User: A phenylalanine on a loop between helices marks this site on 50S ribosomal protein L29. What does a minibinder need to fit there?

The target sequence is: MEGRTKSISAIASDIAEGFITVNPLFLKKFSEKDLKELRDVLIKKERQIRTEPFPFNEPLLIRKRNMKLQRLHQAMVVIKNFMEGKI

The starting binder, 92 residues long, is: NPLTPEQEKRVVAKFKANLDTQTDSFIELLEDPDVDDEEIKRNIKKSLKSLDKYIDIVEKKIDIKSEEDKKIVKEAKERFLKKKAKIEKLLQ

A model of the two together, with the target as the first chain:
Amino acid sequence: MEGRTKSISAIASDIAEGFITVNPLFLKKFSEKDLKELRDVLIKKERQIRTEPFPFNEPLLIRKRNMKLQRLHQAMVVIKNFMEGKI
Amino acid sequence: NPLTPEQEKRVVAKFKANLDTQTDSFIELLEDPDVDDEEIKRNIKKSLKSLDKYIDIVEKKIDIKSEEDKKIVKEAKERFLKKKAKIEKLLQ
């Protein structure tokens, strides 16, 4: 069947930017397959940010980078707990 | 402009944390058997060069006054160089 009305990649970007709060009510909207895809896309995005050239001498960019990593980490923890039935 | 003692302490603490965190992160990624991605390896190579420039800036452009802070910078650089060598070996 045809895909979602909103791209998983676009959702992942919104999560990193802080435009989406990841909680169980949000995650219930996803099929099991789409939830695994979201997890995998978030992991890939986090790895990309972790390995991007460090923006030395750019305090605003360093702060923005660290905030994105924190949001992605938090989202991955919530998704893991949701998939394991803990929440 | 000269740094206050508090500004110097923060700059040095950030420098240490940034070097330690970035190099530990790269080693973790490269040692992960589920990670086999040439884009990740290429980005790590670029990032090591960026960190080399960061060290140059801190050593050459920041006039660190405290002997304690000078020691922290020196030790952070030494840890970085050891971890960089390990990372470069993992990238081969």

Model: The binder sets two helices against that loop and the neighbouring helical surface. All structures and binding effects here, however plausible, are computed and not measured. Each design mutates the reference, meaning the best binder so far, and is compared with it.

User: What do p.Glu39Asp and p.Ser47Leu do together?

Model: Binder Glu39 grazes target Gln48, and Ser47 hydrogen-bonds to the backbone of target Thr51 and Glu52. The design ranks lower and has no reliable pose. Leucine lacks serine's hydroxyl, a plausible cause, though either mutation could contribute.

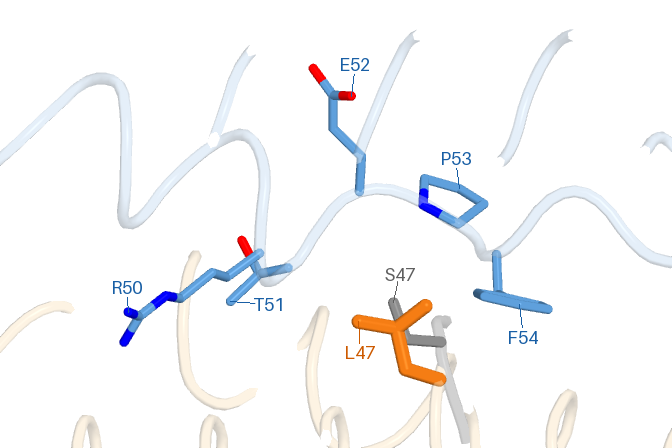
Binder p.Ser47Leu is shown beside target Thr51 and Glu52, with the old side chain gray, the new one orange and target residues blue. Here and below, any dashes link polar atoms that lie close in one sampled model; the text follows the consensus of the predictions, so the two can differ.

User: And p.Leu29Trp with p.Ser47Arg?

Model: Binder Leu29 rests against target Arg47 and Arg50, while Ser47 makes those backbone bonds. Predicted binding is weaker. The binder's placement is uncertain, but both replacements are bulkier and may crowd the interface.

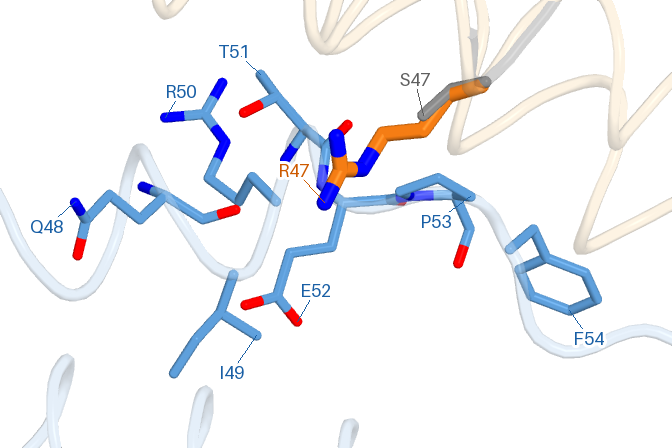
Binder p.Ser47Arg is overlaid on the reference pose near target Thr51 and Glu52.

User: What about p.Ile44His alone?

Model: Binder Ile44, on the second helix, touches target Thr51. The predicted effect is negative. No trustworthy pose emerges; a polar ring probably suits threonine's methyl group less than an aliphatic side chain does.

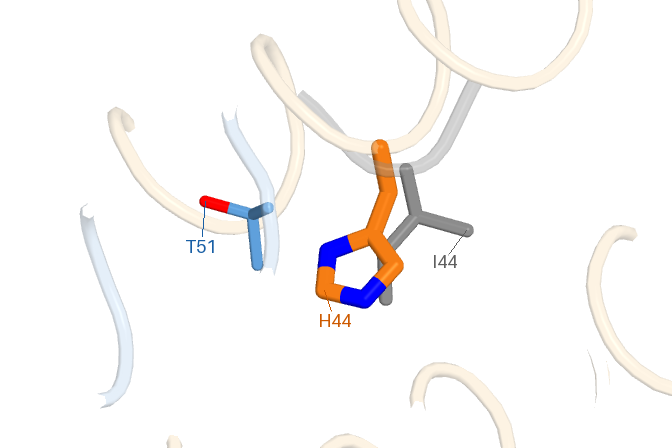
Binder p.Ile44His appears with target Thr51.

User: How does p.Glu28Trp fare?

Model: Glu28, on the binder's first helix, forms a salt bridge with target Arg50. This design is inferior by the score, and its contacts are unresolved. Losing the charge or adding a large ring could be responsible.

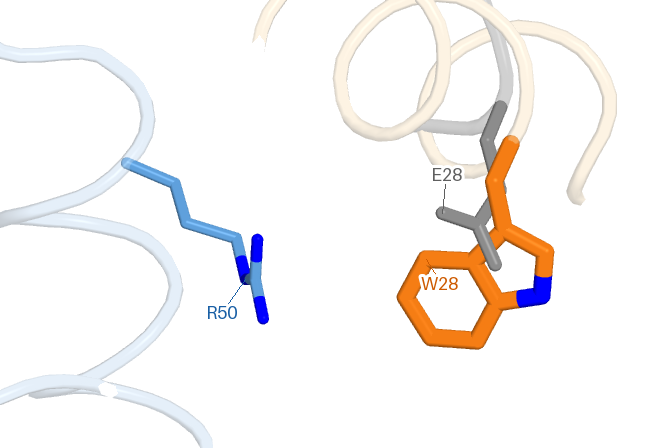
Binder p.Glu28Trp appears with target Arg50.

User: What happens with p.Gln22Glu and p.Ser50Phe?

Model: Binder Gln22 touches target Phe54 and hydrogen-bonds to target Arg65; binder Ser50 bonds to that phenylalanine's backbone. Predicted binding is reduced, with no dependable pose. Each mutation removes a hydrogen-bond donor, which may matter, but their effects cannot be separated.

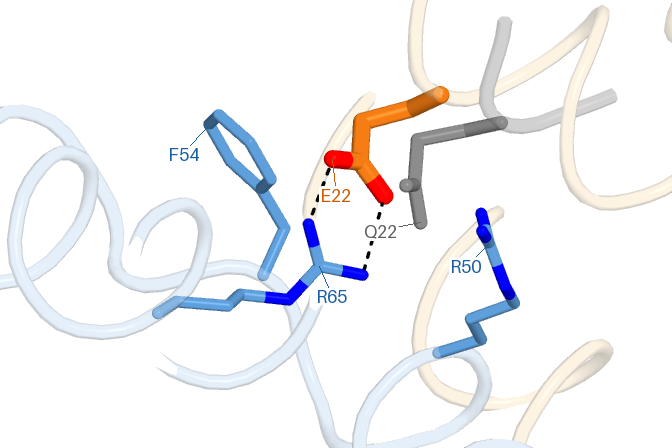
Binder p.Gln22Glu is drawn among target Arg50, Phe54 and Arg65.

User: And p.Tyr54Met?

Model: Tyr54, on the binder's second helix, lies against target Phe54 and Phe56. Predicted binding is much stronger, and this becomes the reference. Met54 keeps only the Phe56 contact. Binder Glu39 and Ile40 now meet target Gln48, and binder Asn43 hydrogen-bonds to target Thr51. Meanwhile, binder Gln22 loses its bond to target Arg65, and binder Ile57 leaves target Phe56. The slimmer, flexible methionine may let the helix settle differently.

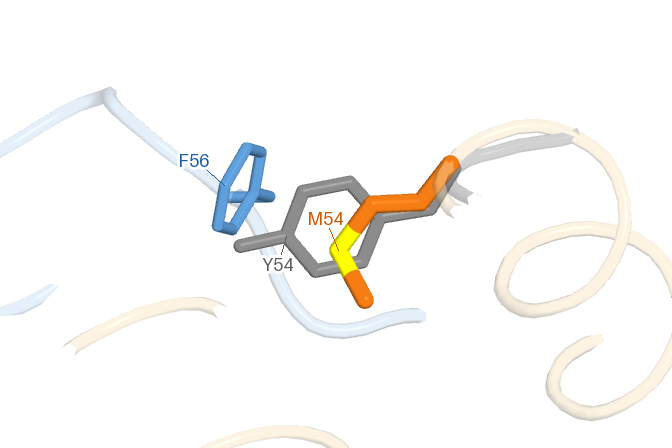
Binder p.Tyr54Met is shown by target Phe56, with the old binder overlaid on the new pose.

User: What does p.Phe80Tyr do?

Model: Phe80, on the binder's third helix, has no consistent target contact. Predicted binding is essentially unchanged, so the reference stays. Tyrosine also stays clear of the target, which may explain this, although the new contacts with target Gln48 disappear.

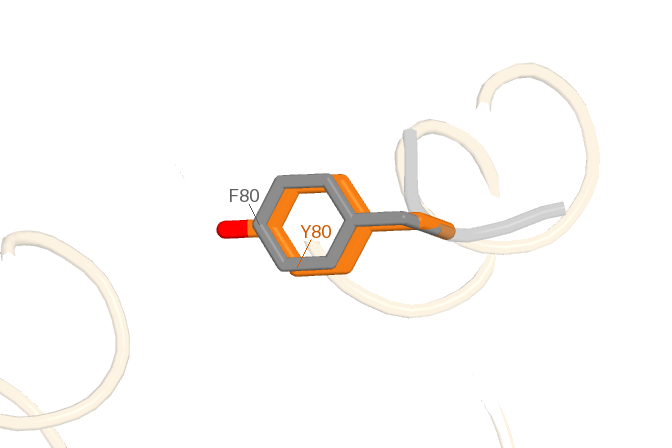
Binder p.Phe80Tyr is shown with no target residue near enough to draw.

User: How about p.Ser47Ile plus p.Met54Leu?

Model: Binder Ser47 holds the target backbone, and Met54 touches target Phe56. The design ranks far lower and cannot be placed reliably. Lost hydrogen bonds, a poorer fit of branched leucine, or both may be responsible.

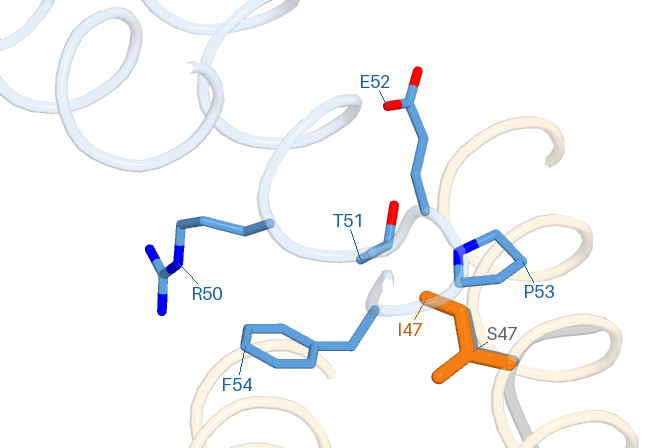
Binder p.Ser47Ile is overlaid on the reference pose beside target Thr51 and Glu52.

User: And p.Asn43Gln with p.Ser47Lys?

Model: Both original binder residues hydrogen-bond to target Thr51, and Ser47 also to target Glu52. The predicted effect is strongly negative. The pose is uncertain, but longer side chains may overshoot these close polar contacts.

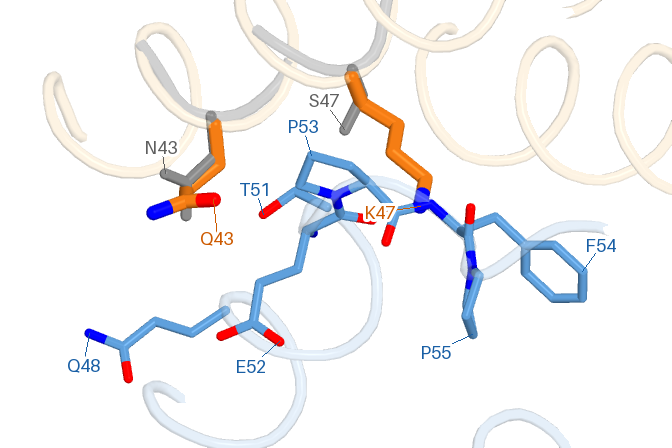
Binder p.Asn43Gln and p.Ser47Lys are overlaid on the reference pose near target Gln48, Thr51 and Glu52.

User: What comes of p.Ile44Tyr?

Model: Binder Ile44 still sits against target Thr51. Predicted binding is much weaker, without a credible pose. Taken with histidine, this suggests the position has little room for a polar ring.

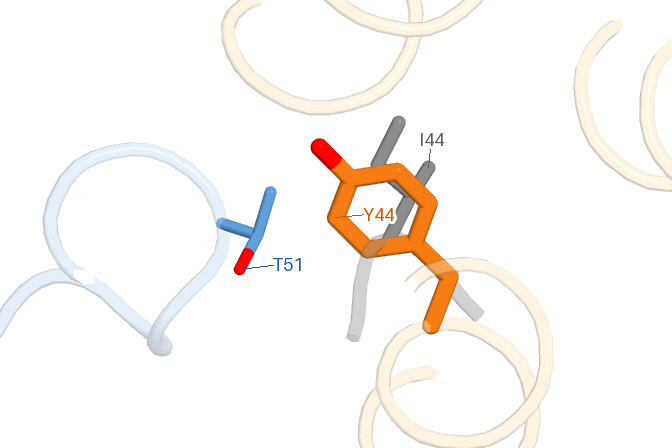
Binder p.Ile44Tyr is drawn beside target Thr51.

User: What about p.Phe15Leu and p.Asp37Ala?

Model: Phe15, on the binder's first helix, contacts target Phe56, while Asp37, in a binder loop, brushes target Lys44. The design ranks about level and is not kept. Leu15 preserves the contact, Ala37 has no steady partner, and binder Asp32 gains a salt bridge to target Arg47. Leucine seems an adequate substitute for the ring.

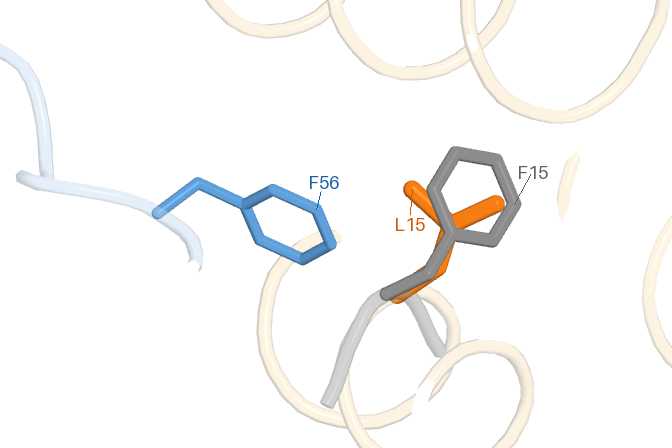
Binder p.Phe15Leu appears with target Phe56.

User: And p.Ile57Trp?

Model: In this reference, Ile57 on the binder's second helix has no lasting target contact. The predicted effect is roughly neutral, and isoleucine stays. Tryptophan does reach target Phe56, so an added contact need not raise the ranking.

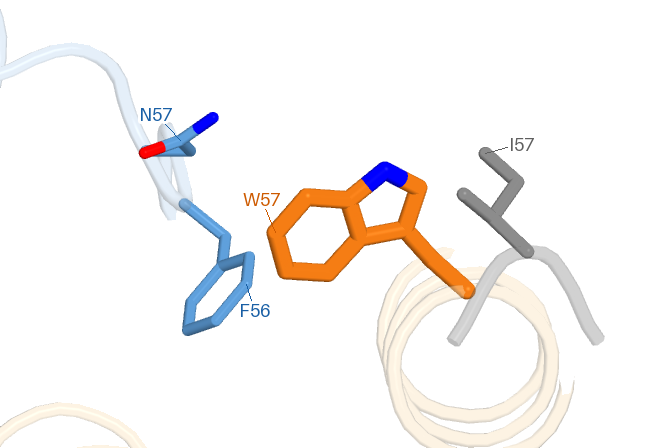
Binder p.Ile57Trp is shown with target Phe56 and Asn57.

User: How do p.Asp34Ser and p.Ser47Asp fare?

Model: Binder loop residue Asp34 skims target Arg47, and binder Ser47 bonds to the target backbone. The design is far inferior by the score, with no settled pose. Charged aspartate cannot donate a hydrogen bond as serine does, a possible cause, though the loop mutation may contribute.

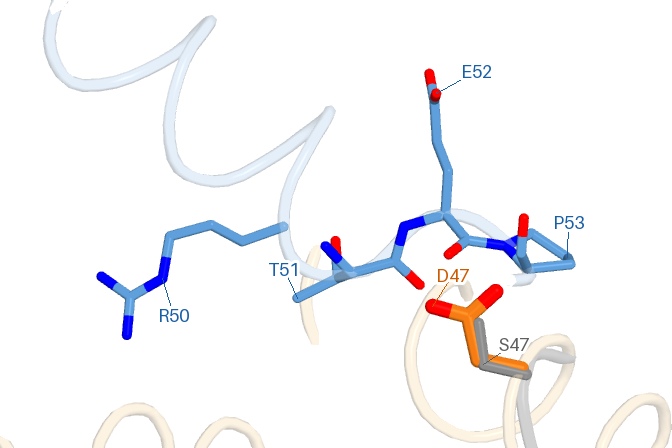
Binder p.Ser47Asp is overlaid on the reference pose by target Thr51 and Glu52.

User: What about p.Ser25Tyr with p.Arg42Asn?

Model: Ser25, on the binder's first helix, hydrogen-bonds to target Arg50; Arg42, on its second, has no regular target partner. Predicted binding is improved, and both mutations enter the reference. Tyr25 lies across target Arg50 and Thr51, Asn42 makes no steady contact, and binder Asn43 gains target Glu52. Binder Glu28 and Leu29 lose target Arg50, and binder Glu39 loses target Gln48. The ring's broad surface may outweigh those losses, though it is not tested alone.

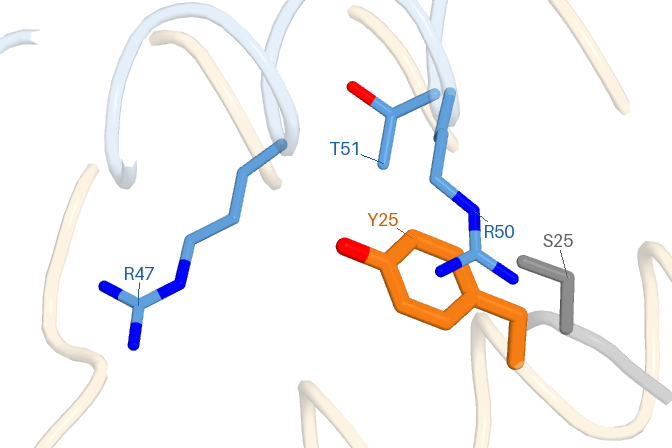
Binder p.Ser25Tyr is drawn with target Arg47, Arg50 and Thr51.

User: And p.Val12Ala with p.Asn18Leu?

Model: Both sit on the binder's first helix, where Val12 lacks a stable target contact and Asn18 touches target Phe54. The predicted effect is positive, so both are carried forward. Leu18 keeps that contact, Ala12 adds none, and binder Gln22 now bonds to the backbone of target Arg50. Nonpolar leucine plausibly suits the aromatic ring better, but the credit belongs to the pair.

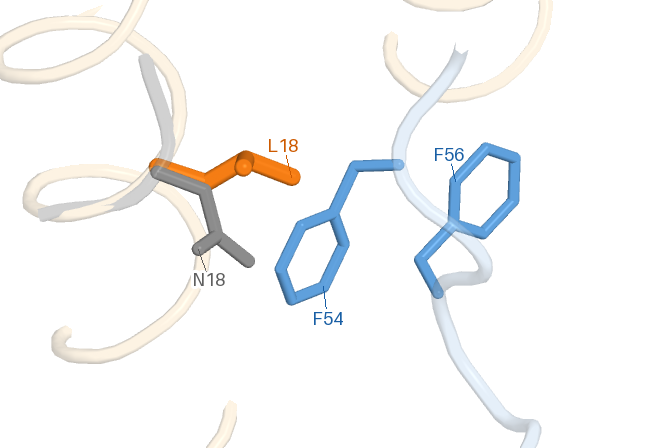
Binder p.Asn18Leu appears beside target Phe54 and Phe56.

User: What do p.Val35Ala and p.Asn43Asp do?

Model: Binder loop residue Val35 lightly touches target Arg47; binder Asn43 contacts target Thr51 and Glu52, hydrogen-bonding to the former. The design ranks lower. Ala35 keeps its faint contact, Asp43 retains only the packing against Thr51, and binder Lys46 loses target Pro53. Removing the amide donor is a likely, though unisolated, cause.

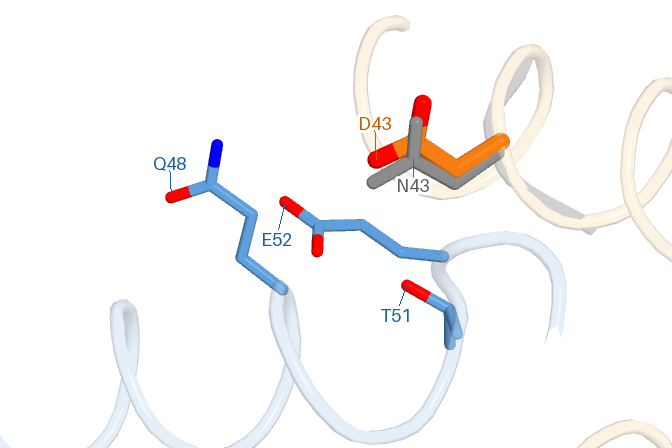
Binder p.Asn43Asp is shown among target Gln48, Thr51 and Glu52.

User: And p.Ser47Met by itself?

Model: Binder Ser47 still bonds to the backbone of target Thr51 and Glu52. Predicted binding is sharply reduced, and no reliable pose remains. This isolates the position: like the other replacements here, methionine is larger and lacks the hydroxyl, suggesting a tight spot suited to serine.

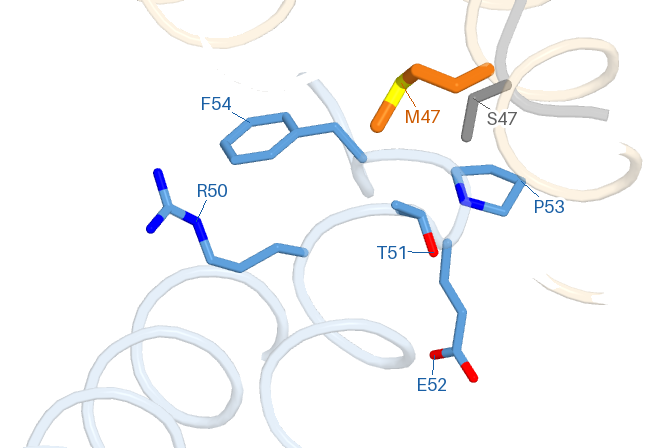
Binder p.Ser47Met is drawn by target Thr51, Glu52 and Pro53.

User: Which design is best overall?

Model: The one carrying p.Val12Ala, p.Asn18Leu, p.Ser25Tyr, p.Arg42Asn and p.Tyr54Met. It ranks far higher than the start, and its interface is modelled with confidence.

Its sequence is: NPLTPEQEKRVAAKFKALLDTQTDYFIELLEDPDVDDEEIKNNIKKSLKSLDKMIDIVEKKIDIKSEEDKKIVKEAKERFLKKKAKIEKLLQ

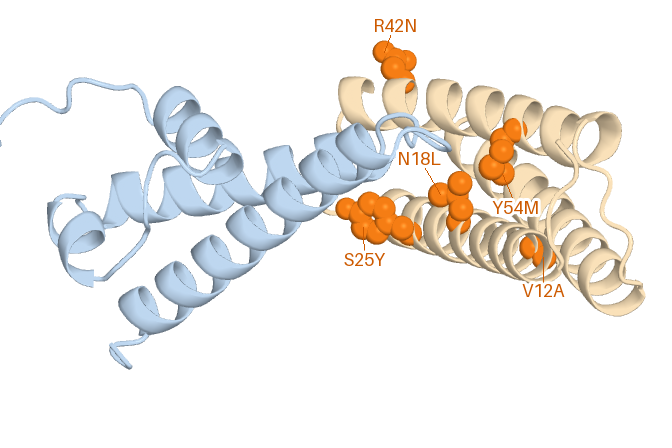
The whole complex shows the target pale blue, the binder pale orange and side chains differing from the start as orange spheres.

User: So what does this target want from a binder?

Model: The predictions favor a close fit around target Thr51: small, hydrogen-bonding binder Ser47, the amide of Asn43, aliphatic Ile44 and aromatic Phe26. For the target's loop they favor nonpolar partners, binder Leu18 against Phe54 and flexible Met54 against Phe56. Along the target helix, binder Tyr25 and Gln22 engage Arg50, binder Leu29 and Ile40 cover Arg47, and binder Glu39 hydrogen-bonds to Gln48. Support for Leu18 and Tyr25 comes only from paired mutations.

On the binder, the predictions argue against larger residues at 47, polar rings at 44, tryptophan at 28 and a return to tyrosine at 54. More tentatively, they disfavor lengthening or charging the side chain at 43.